Researcher: A phenylalanine on one of the target's loops lies against two helices of the binder. The target is a HAD family phosphatase from Atopobiaceae, possibly a single domain of it, and the binder is a 66-residue minibinder.

Target sequence: MIKLILSDLDNTLAWAGEHIVTPHARAAIHAAQAAGVHFAPATGRAPSALGWMFDDDEACLATVLADNGQLIYVDGKLVHEVPLDLEVLRRCARTLDGMDDAWLVVDYVDTGEQYAVGAPVDYLEKHRAPYFFAVTGSVDEVPDRPTVKANVRVVGDFERGHEVRAALKDACPEFDFVFPIQERPHIDILPAGWDKGVAGEWLARNLGITNDEVCCFGDAENDLPLFTRFKNSVAVANATPVAAKAAHWHIGRADEDAVADAILDIARSTQAGKMPSFMRD

Starting design: MRFRFFSRKNKRRRIRDVFREIKKKAKENNLNEEDVEKLMDELSKEFFGGVEDYDLIRLWDELVEK

Predicted complex (target, then binder):
């Protein structure tokens, strides 16, 4: 029996162009919850970016894996946090000190403050578009304050971005450095060894739920950690080839609300004491 | 604990609607890069914490098209 649903948001539960979880999807989530099934978004987005996607439907956000599982909420309360190691962040900043075109930005998601480390104010203003939108100031050193969210802004093209990322990985192997978008060499910093899969298992254990009782939905490579840990893994039809190959089950497209329909199937099947119809051996 | 939300009606605008409005204004008024930058800087301050960096970068690239 399924007792926990973990779902990616962008291009899975919500179509990326609209960034909205539909009324139908929210009703499906409510039906699953009424049937005793937990629901949690499993997303790279920060908590502050979720309310408007769900039209402030607080019940849908009672349980959340935010920032790729670095923040875990249960019953609307933060119950687990995996901050970025401050010593390693400071090493990232020192690695970048020898460069004229790349700057660490630390993001304090609880206050919305974003600080570029070591960047002259005039430089930030000259290059604000598109490299430093939302940066609120510059600091000489990474503050003595935990954060789960940091990135590197590279003023240049992807050839330079790859050079910067390689230097960062060489100096700071405790982190992973990824390009979250294909348009510009914006580098996200992730803790090595903590991902949606590890966070999902932590959440299931916290709820007294086994891995076999978890159903997960995704579309892309950052969902592979879920798919490798939970056998009841589901890819949407718009998933990347790698994600589609890794998932055990396959449903329709995100822009056709296929995940909402699958959630509703779980809710109805659970009430009938059965596994959902889209899960057949 | 609760997630941070925009609590006022005028601060509950969906980011999709705001992005759509900005695209419309930029196109209709043939805004140059400096005007687009000012508009987007104002946007980022208004929706503090509710807009991811990638959302802003993608919007900028769409508006400025290179």

Modeller: That residue is the target's Phe133. Every structure and outcome here is predicted, and none is measured.

Researcher: The first step is W60F. In helix 3, the binder's Trp60 rests on target Ala129, Pro130 and Phe133. What happens?

Modeller: The design ranks far worse, with no reliable placement on the target. The smaller ring probably cannot cover this nonpolar patch as tryptophan does.

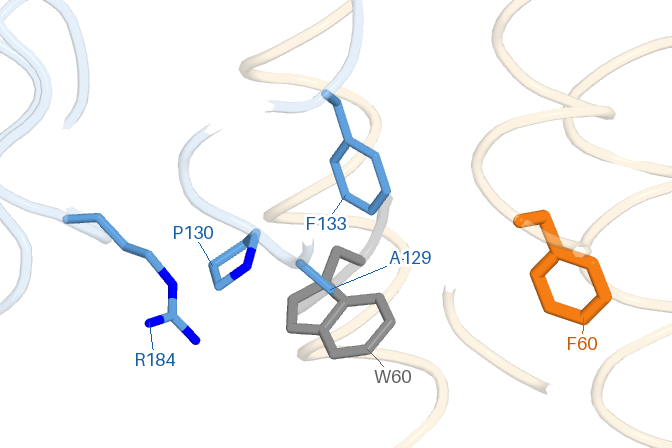
W60F overlaid on the earlier pose near Ala129, Pro130 and Phe133, with the old side chain gray, the new one orange and target residues blue. Here and below, any dashes link polar atoms that lie close in one sampled model; a bond that most other predictions lack is treated as absent in the text.

Researcher: And G50E? The binder's loop residue Gly50 hydrogen-bonds through its backbone to target Trp52.

Modeller: Predicted affinity rises sharply, making this the best design so far. The backbone bond persists. Binder Glu37 and Ser44 now pack against target Phe133, and Ser44 bonds to its backbone, although binder Arg16 loses its salt bridge to target Glu18. The new side chain has no evident partner, so replacing flexible glycine may help by steadying the loop.

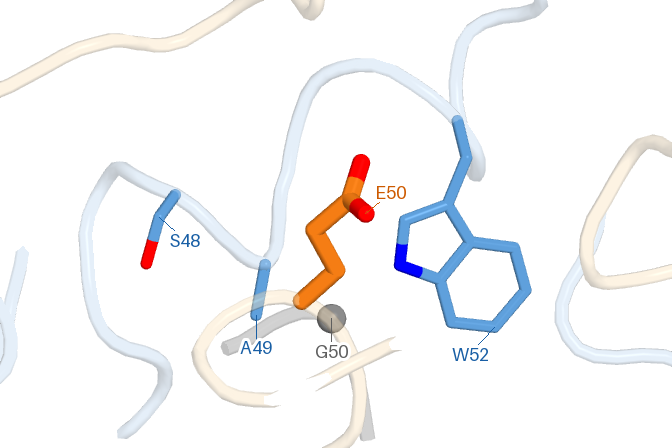
G50E beside target Ser48, Ala49 and Trp52.

Researcher: Next door, binder Val51 has no lasting contact with the target. What does V51F do?

Modeller: The modelled interface deteriorates badly. The new ring finds no partner either, while binder Glu37 leaves target Phe133 and binder Phe48 leaves target Glu113 and Gln114. The added bulk may distort the loop.

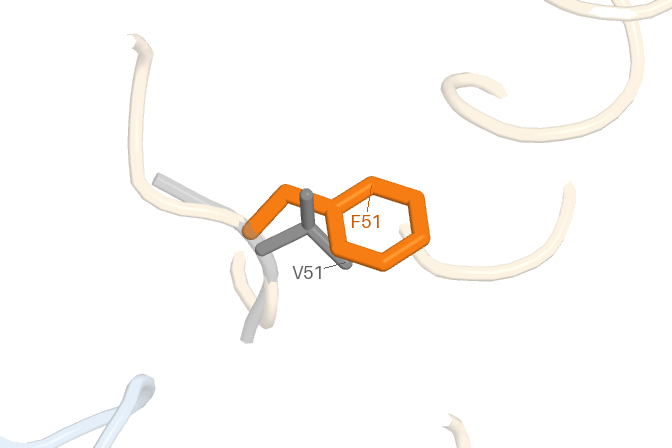
V51F, with no target residue near enough to draw.

Researcher: Now F3M, R8K, E52A and L56F together. Binder Phe3 touches target Pro47 and Leu71, Arg8 has no regular partner, and Leu56 meets target Phe133. The binder's loop residue Glu52 lies on target Arg45 and Ala49, bonds to the Ala46 backbone and pairs with Lys149.

Modeller: That ranks worse. Binder Met3 shifts to target Tyr73, Lys8 stays free, and Phe56 still meets target Phe133. Binder Ala52 retains only target Arg45. Its lost polar bonds are a plausible cause, though the substitutions cannot be separated.

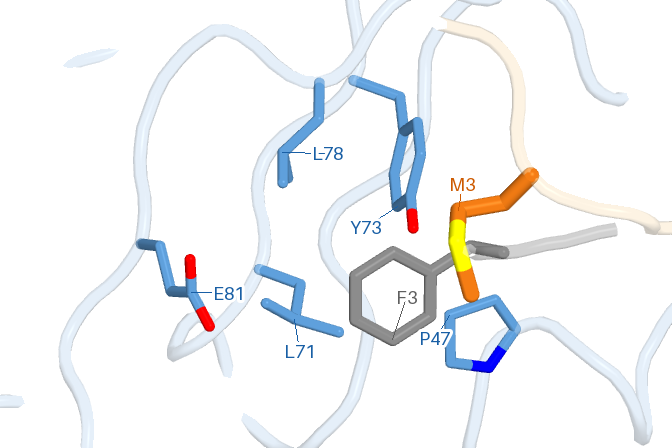
F3M among target Pro47, Leu71 and Tyr73.

Researcher: What about E52A with F6Q, I57L and R58K? Binder Phe6 lies against target Gly51, Asp56, Asp57, Glu58 and Leu61. In helix 3, Ile57 contacts target Pro130, Ile181, Arg184 and His186, while Arg58 touches target Ile181 and pairs with Glu183.

Modeller: Predicted affinity falls steeply. Binder Gln6 disengages, Ala52 only grazes the target, and Leu57 loses target Ile181 and His186. Binder Lys58 moves its salt bridge to target Asp10. The losses probably add up, with no single culprit established.

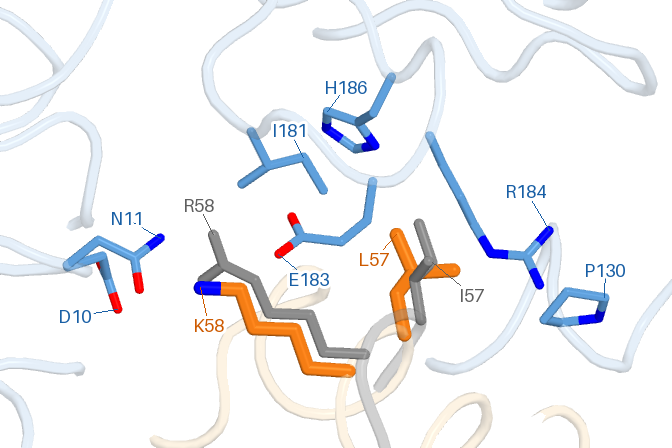
R58K and I57L near target Asp10, Pro130, Glu183 and Arg184.

Researcher: Suppose the only substitution is I57Y, at that same patch around target Pro130 and His186.

Modeller: The ranking is about level, so it is not kept. Tyrosine preserves the packing and adds a hydrogen bond to target His186. Binder Tyr54 and Arg58 lose contact with target Pro180 and Ile181 respectively, which may cancel the gain.

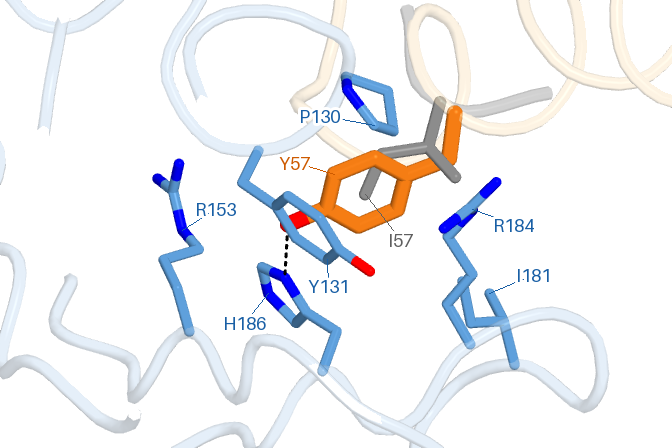
I57Y among target Pro130, Ile181, Arg184 and His186.

Researcher: Then I57Y with M40I, D41S and Y54S? In helix 2, binder Met40 and Asp41 touch target Phe133, and Asp41 pairs with target Arg128. Binder Tyr54 lies on target Arg45, Pro180 and Ile181.

Modeller: The modelled interface improves, and all four substitutions enter the best design so far. Binder Ile40 stays on target Phe133, Ser41 gives up the salt bridge, and Ser54 keeps only target Ile181. Binder Tyr57 now hydrogen-bonds to target Arg153 as well as His186. A smaller neighbour may let it settle, but since I57Y alone is neutral, the gain seems to need at least one of the others.

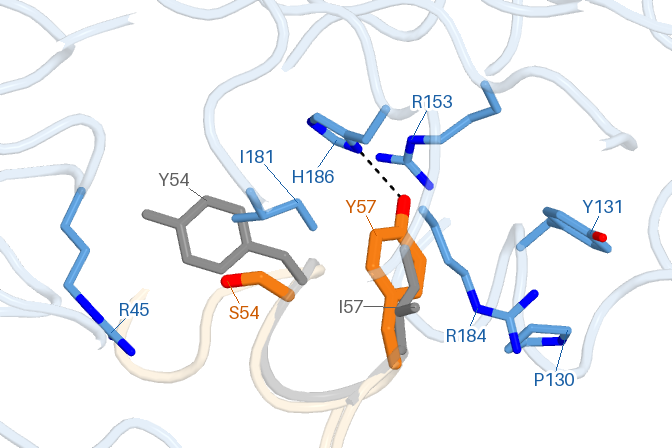
I57Y and Y54S near target Arg45, Arg153, Ile181 and His186.

Researcher: Binder Ile40 now sits on target Phe133. How does I40T fare?

Modeller: It ranks worse. Threonine still reaches the ring, but binder Tyr57 loses its bond to target Arg153. A smaller, more polar side chain is probably a poorer match for that aromatic surface.

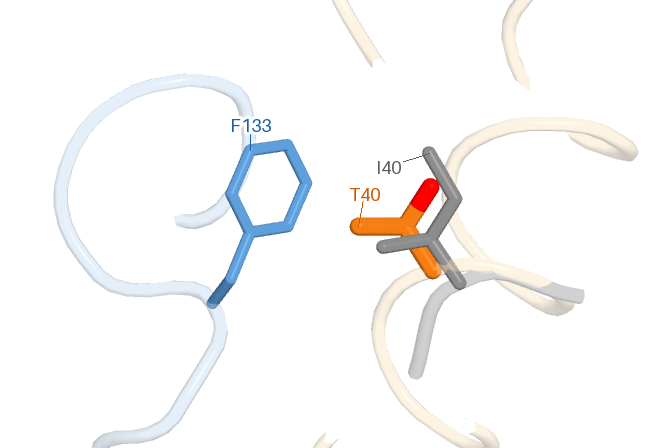
I40T beside target Phe133.

Researcher: Consider I15T, S44Y, E50K and E52R. Binder Ile15, in helix 1, and Glu50 contact target Trp52. Ser44 touches target Phe133 and Ala134, and Glu52 pairs with target Lys149.

Modeller: There is a large fall in predicted affinity. Binder Thr15 and Lys50 keep their contacts, but Tyr44 loses target Phe133, including the hydrogen bond. Binder Arg52 finds target Asp188 yet puts a positive charge near Lys149. Repulsion there may contribute, though nothing isolates it.

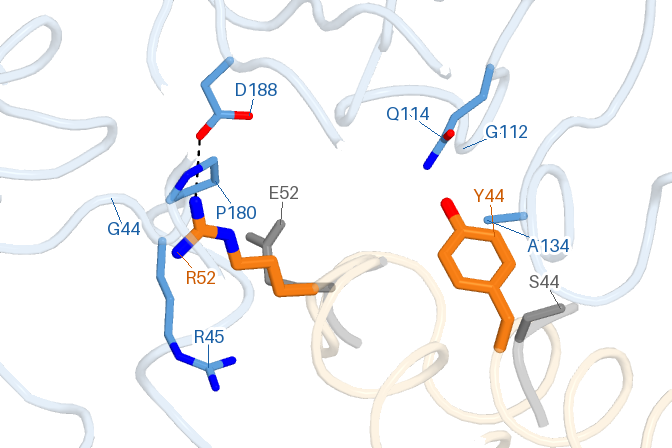
E52R and S44Y near target Arg45, Ala134 and Asp188.

Researcher: What of R4E, E37D, S44D and F48Y? Binder Arg4 bonds backbone to backbone with target Ser48. Glu37 touches target Ala129 and Phe133, Ser44 bonds to the Phe133 backbone, and Phe48 covers target Gly112, Glu113, Gln114 and Thr136.

Modeller: The variant ranks far worse and has no dependable pose from which to read contacts. One possibility is that aspartate, unlike serine, cannot donate a side-chain hydrogen bond to the target backbone, but any of the four could matter.

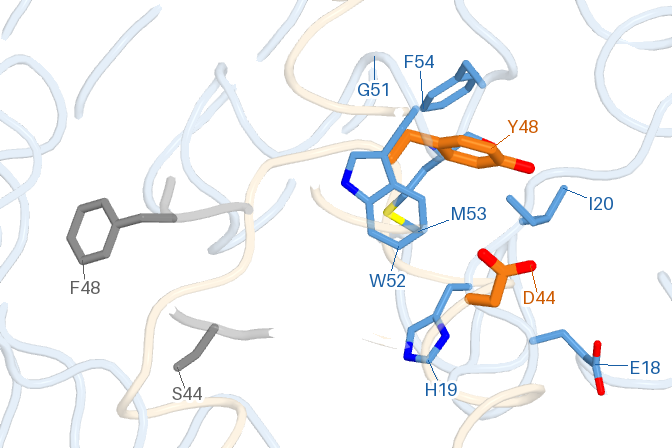
F48Y and S44D overlaid on the earlier pose, with target Glu18, His19, Ile20 and Trp52 drawn.

Researcher: E52D alone keeps the charge of the binder glutamate that reaches target Ala46 and Lys149. What follows?

Modeller: The modelled interface deteriorates. Aspartate touches only target Arg45, losing both the hydrogen bond and the salt bridge. Being one carbon shorter, it apparently cannot reach. Alanine and arginine also lack those bonds, suggesting that both length and charge matter.

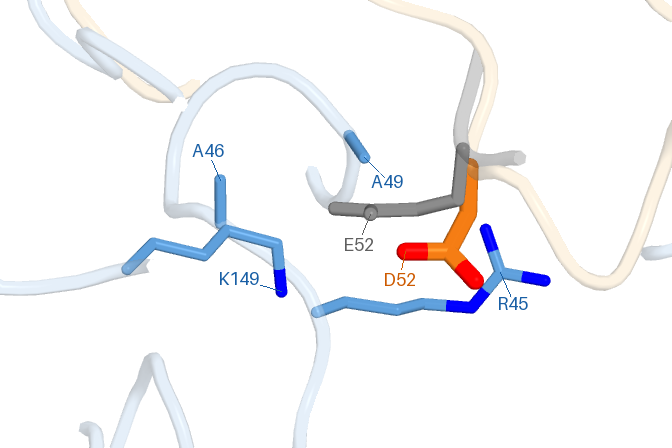
E52D near target Arg45, Ala46, Ala49 and Lys149.

Researcher: And R4K, where the binder backbone bonds to target Ser48?

Modeller: Predicted affinity is essentially unchanged, and the substitution is not adopted. Lysine merely brushes target Pro47 and Ser48, so that backbone bond seems to contribute little.

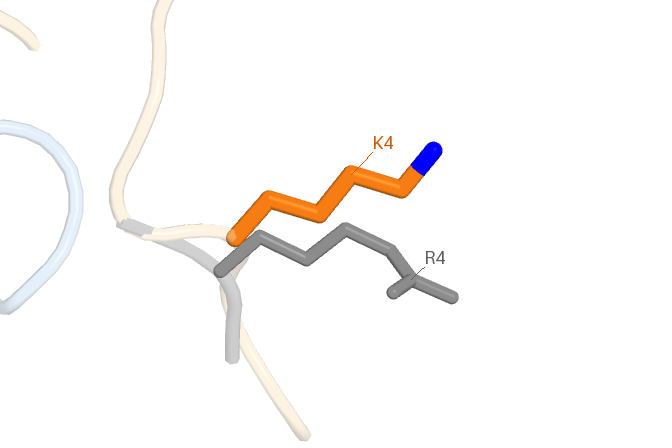
R4K, with no target residue close enough to show.

Researcher: Take F5L, F6I, I15A and F48R. Binder Phe5 lies on target Pro47, Leu50, Leu61, Val64 and Tyr73, with Phe6 nearby on target Gly51 and Leu61. Ile15 meets target Trp52, and Phe48 covers the stretch around target Gly112.

Modeller: It ranks about the same, leaving the best design so far in place. Binder Leu5 and Ile6 make no sustained contact. Ala15 stays on target Trp52, joined by binder Arg16, and Arg48 keeps target Gly112 and Thr136. The binder's N-terminal loop may matter less than its extensive packing suggests.

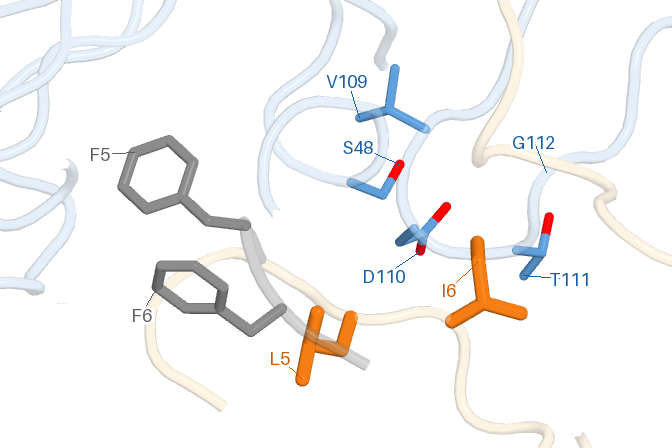
F5L and F6I, with the old binder overlaid on the new pose near target Ser48, Val109, Asp110 and Thr111.

Researcher: How about R4Y, E37K, I40V and L56W? Binder Arg4 bonds to target Ser48, and the other three all touch target Phe133.

Modeller: The modelled interface deteriorates greatly. Binder Tyr4 comes away, and Lys37 keeps target Ala129 but loses Phe133, which binder Val40 and Trp56 still touch. Reshaping so much around that ring may spoil the fit, but individual effects are unresolved.

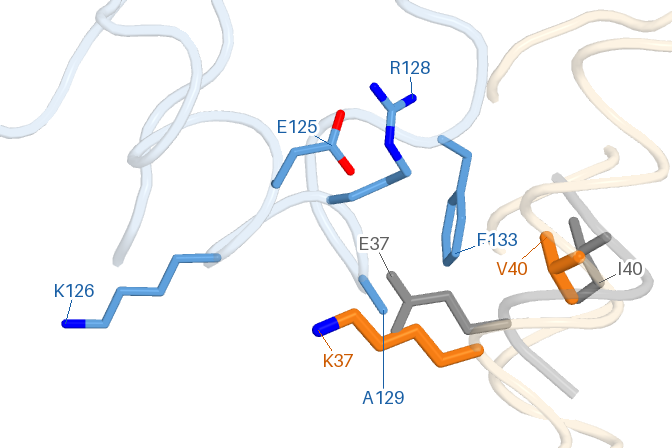
E37K and I40V near target Arg128, Ala129 and Phe133.

Researcher: And I15L, E37D, E50D and D55N? Binder Ile15 and Glu50 contact target Trp52, and Glu37 touches target Ala129 and Phe133. Binder Asp55 pairs with target Arg45 and bonds to His19, close to the like-charged Asp10.

Modeller: Predicted affinity falls a long way, and no credible pose emerges. Asparagine cannot form that salt bridge, which may contribute. E37D also appears in an earlier variant lacking a reliable pose, but never alone.

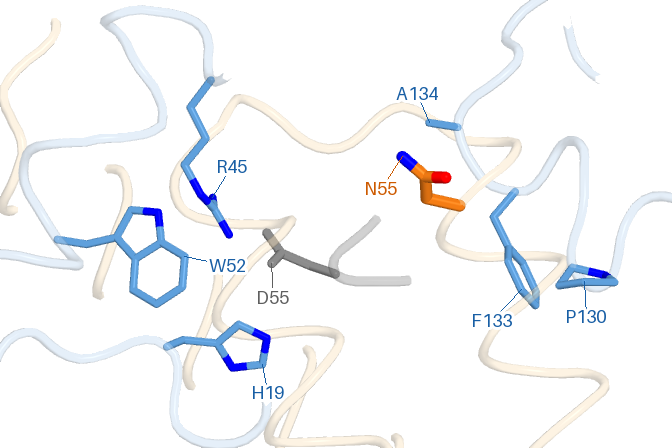
D55N overlaid on the earlier pose, with target His19, Arg45 and Trp52 drawn.

Researcher: Which design is best overall?

Modeller: The one carrying G50E, M40I, D41S, Y54S and I57Y. It ranks far better than the start, with a confidently predicted interface.

Final design: MRFRFFSRKNKRRRIRDVFREIKKKAKENNLNEEDVEKLISELSKEFFGEVEDSDLYRLWDELVEK

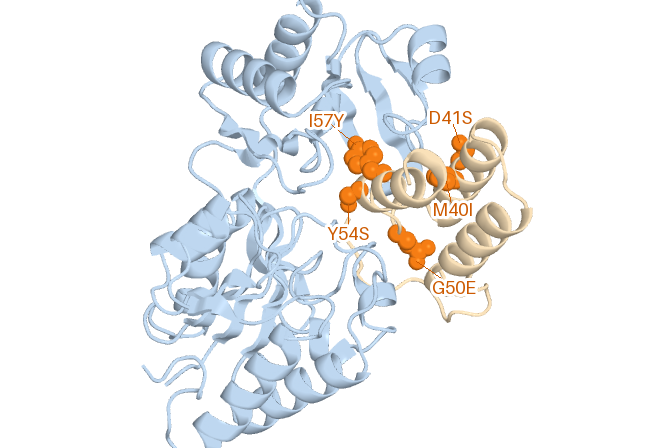
The final complex, with the target pale blue, the binder pale orange and side chains differing from the start as orange spheres.

Researcher: So what does this target want from a binder?

Modeller: The predictions favor nonpolar cover around target Phe133, from binder Trp60 and Ile40, and a glutamate at binder position 52 long enough to reach target Ala46 and Lys149. They also favor glutamate over glycine at binder position 50. Binder Tyr57 suits the patch at target Arg153 and His186, with a gain seen only alongside Ile40, Ser41 and Ser54.

Binder Glu37, Ser44 and Asp55 look worth keeping, though they change only in groups, while the N-terminal loop appears more tolerant. In the binder, the predictions argue against a smaller ring at position 60, threonine at 40, a bulky ring at 51, and shortening the acid or reversing its charge at 52.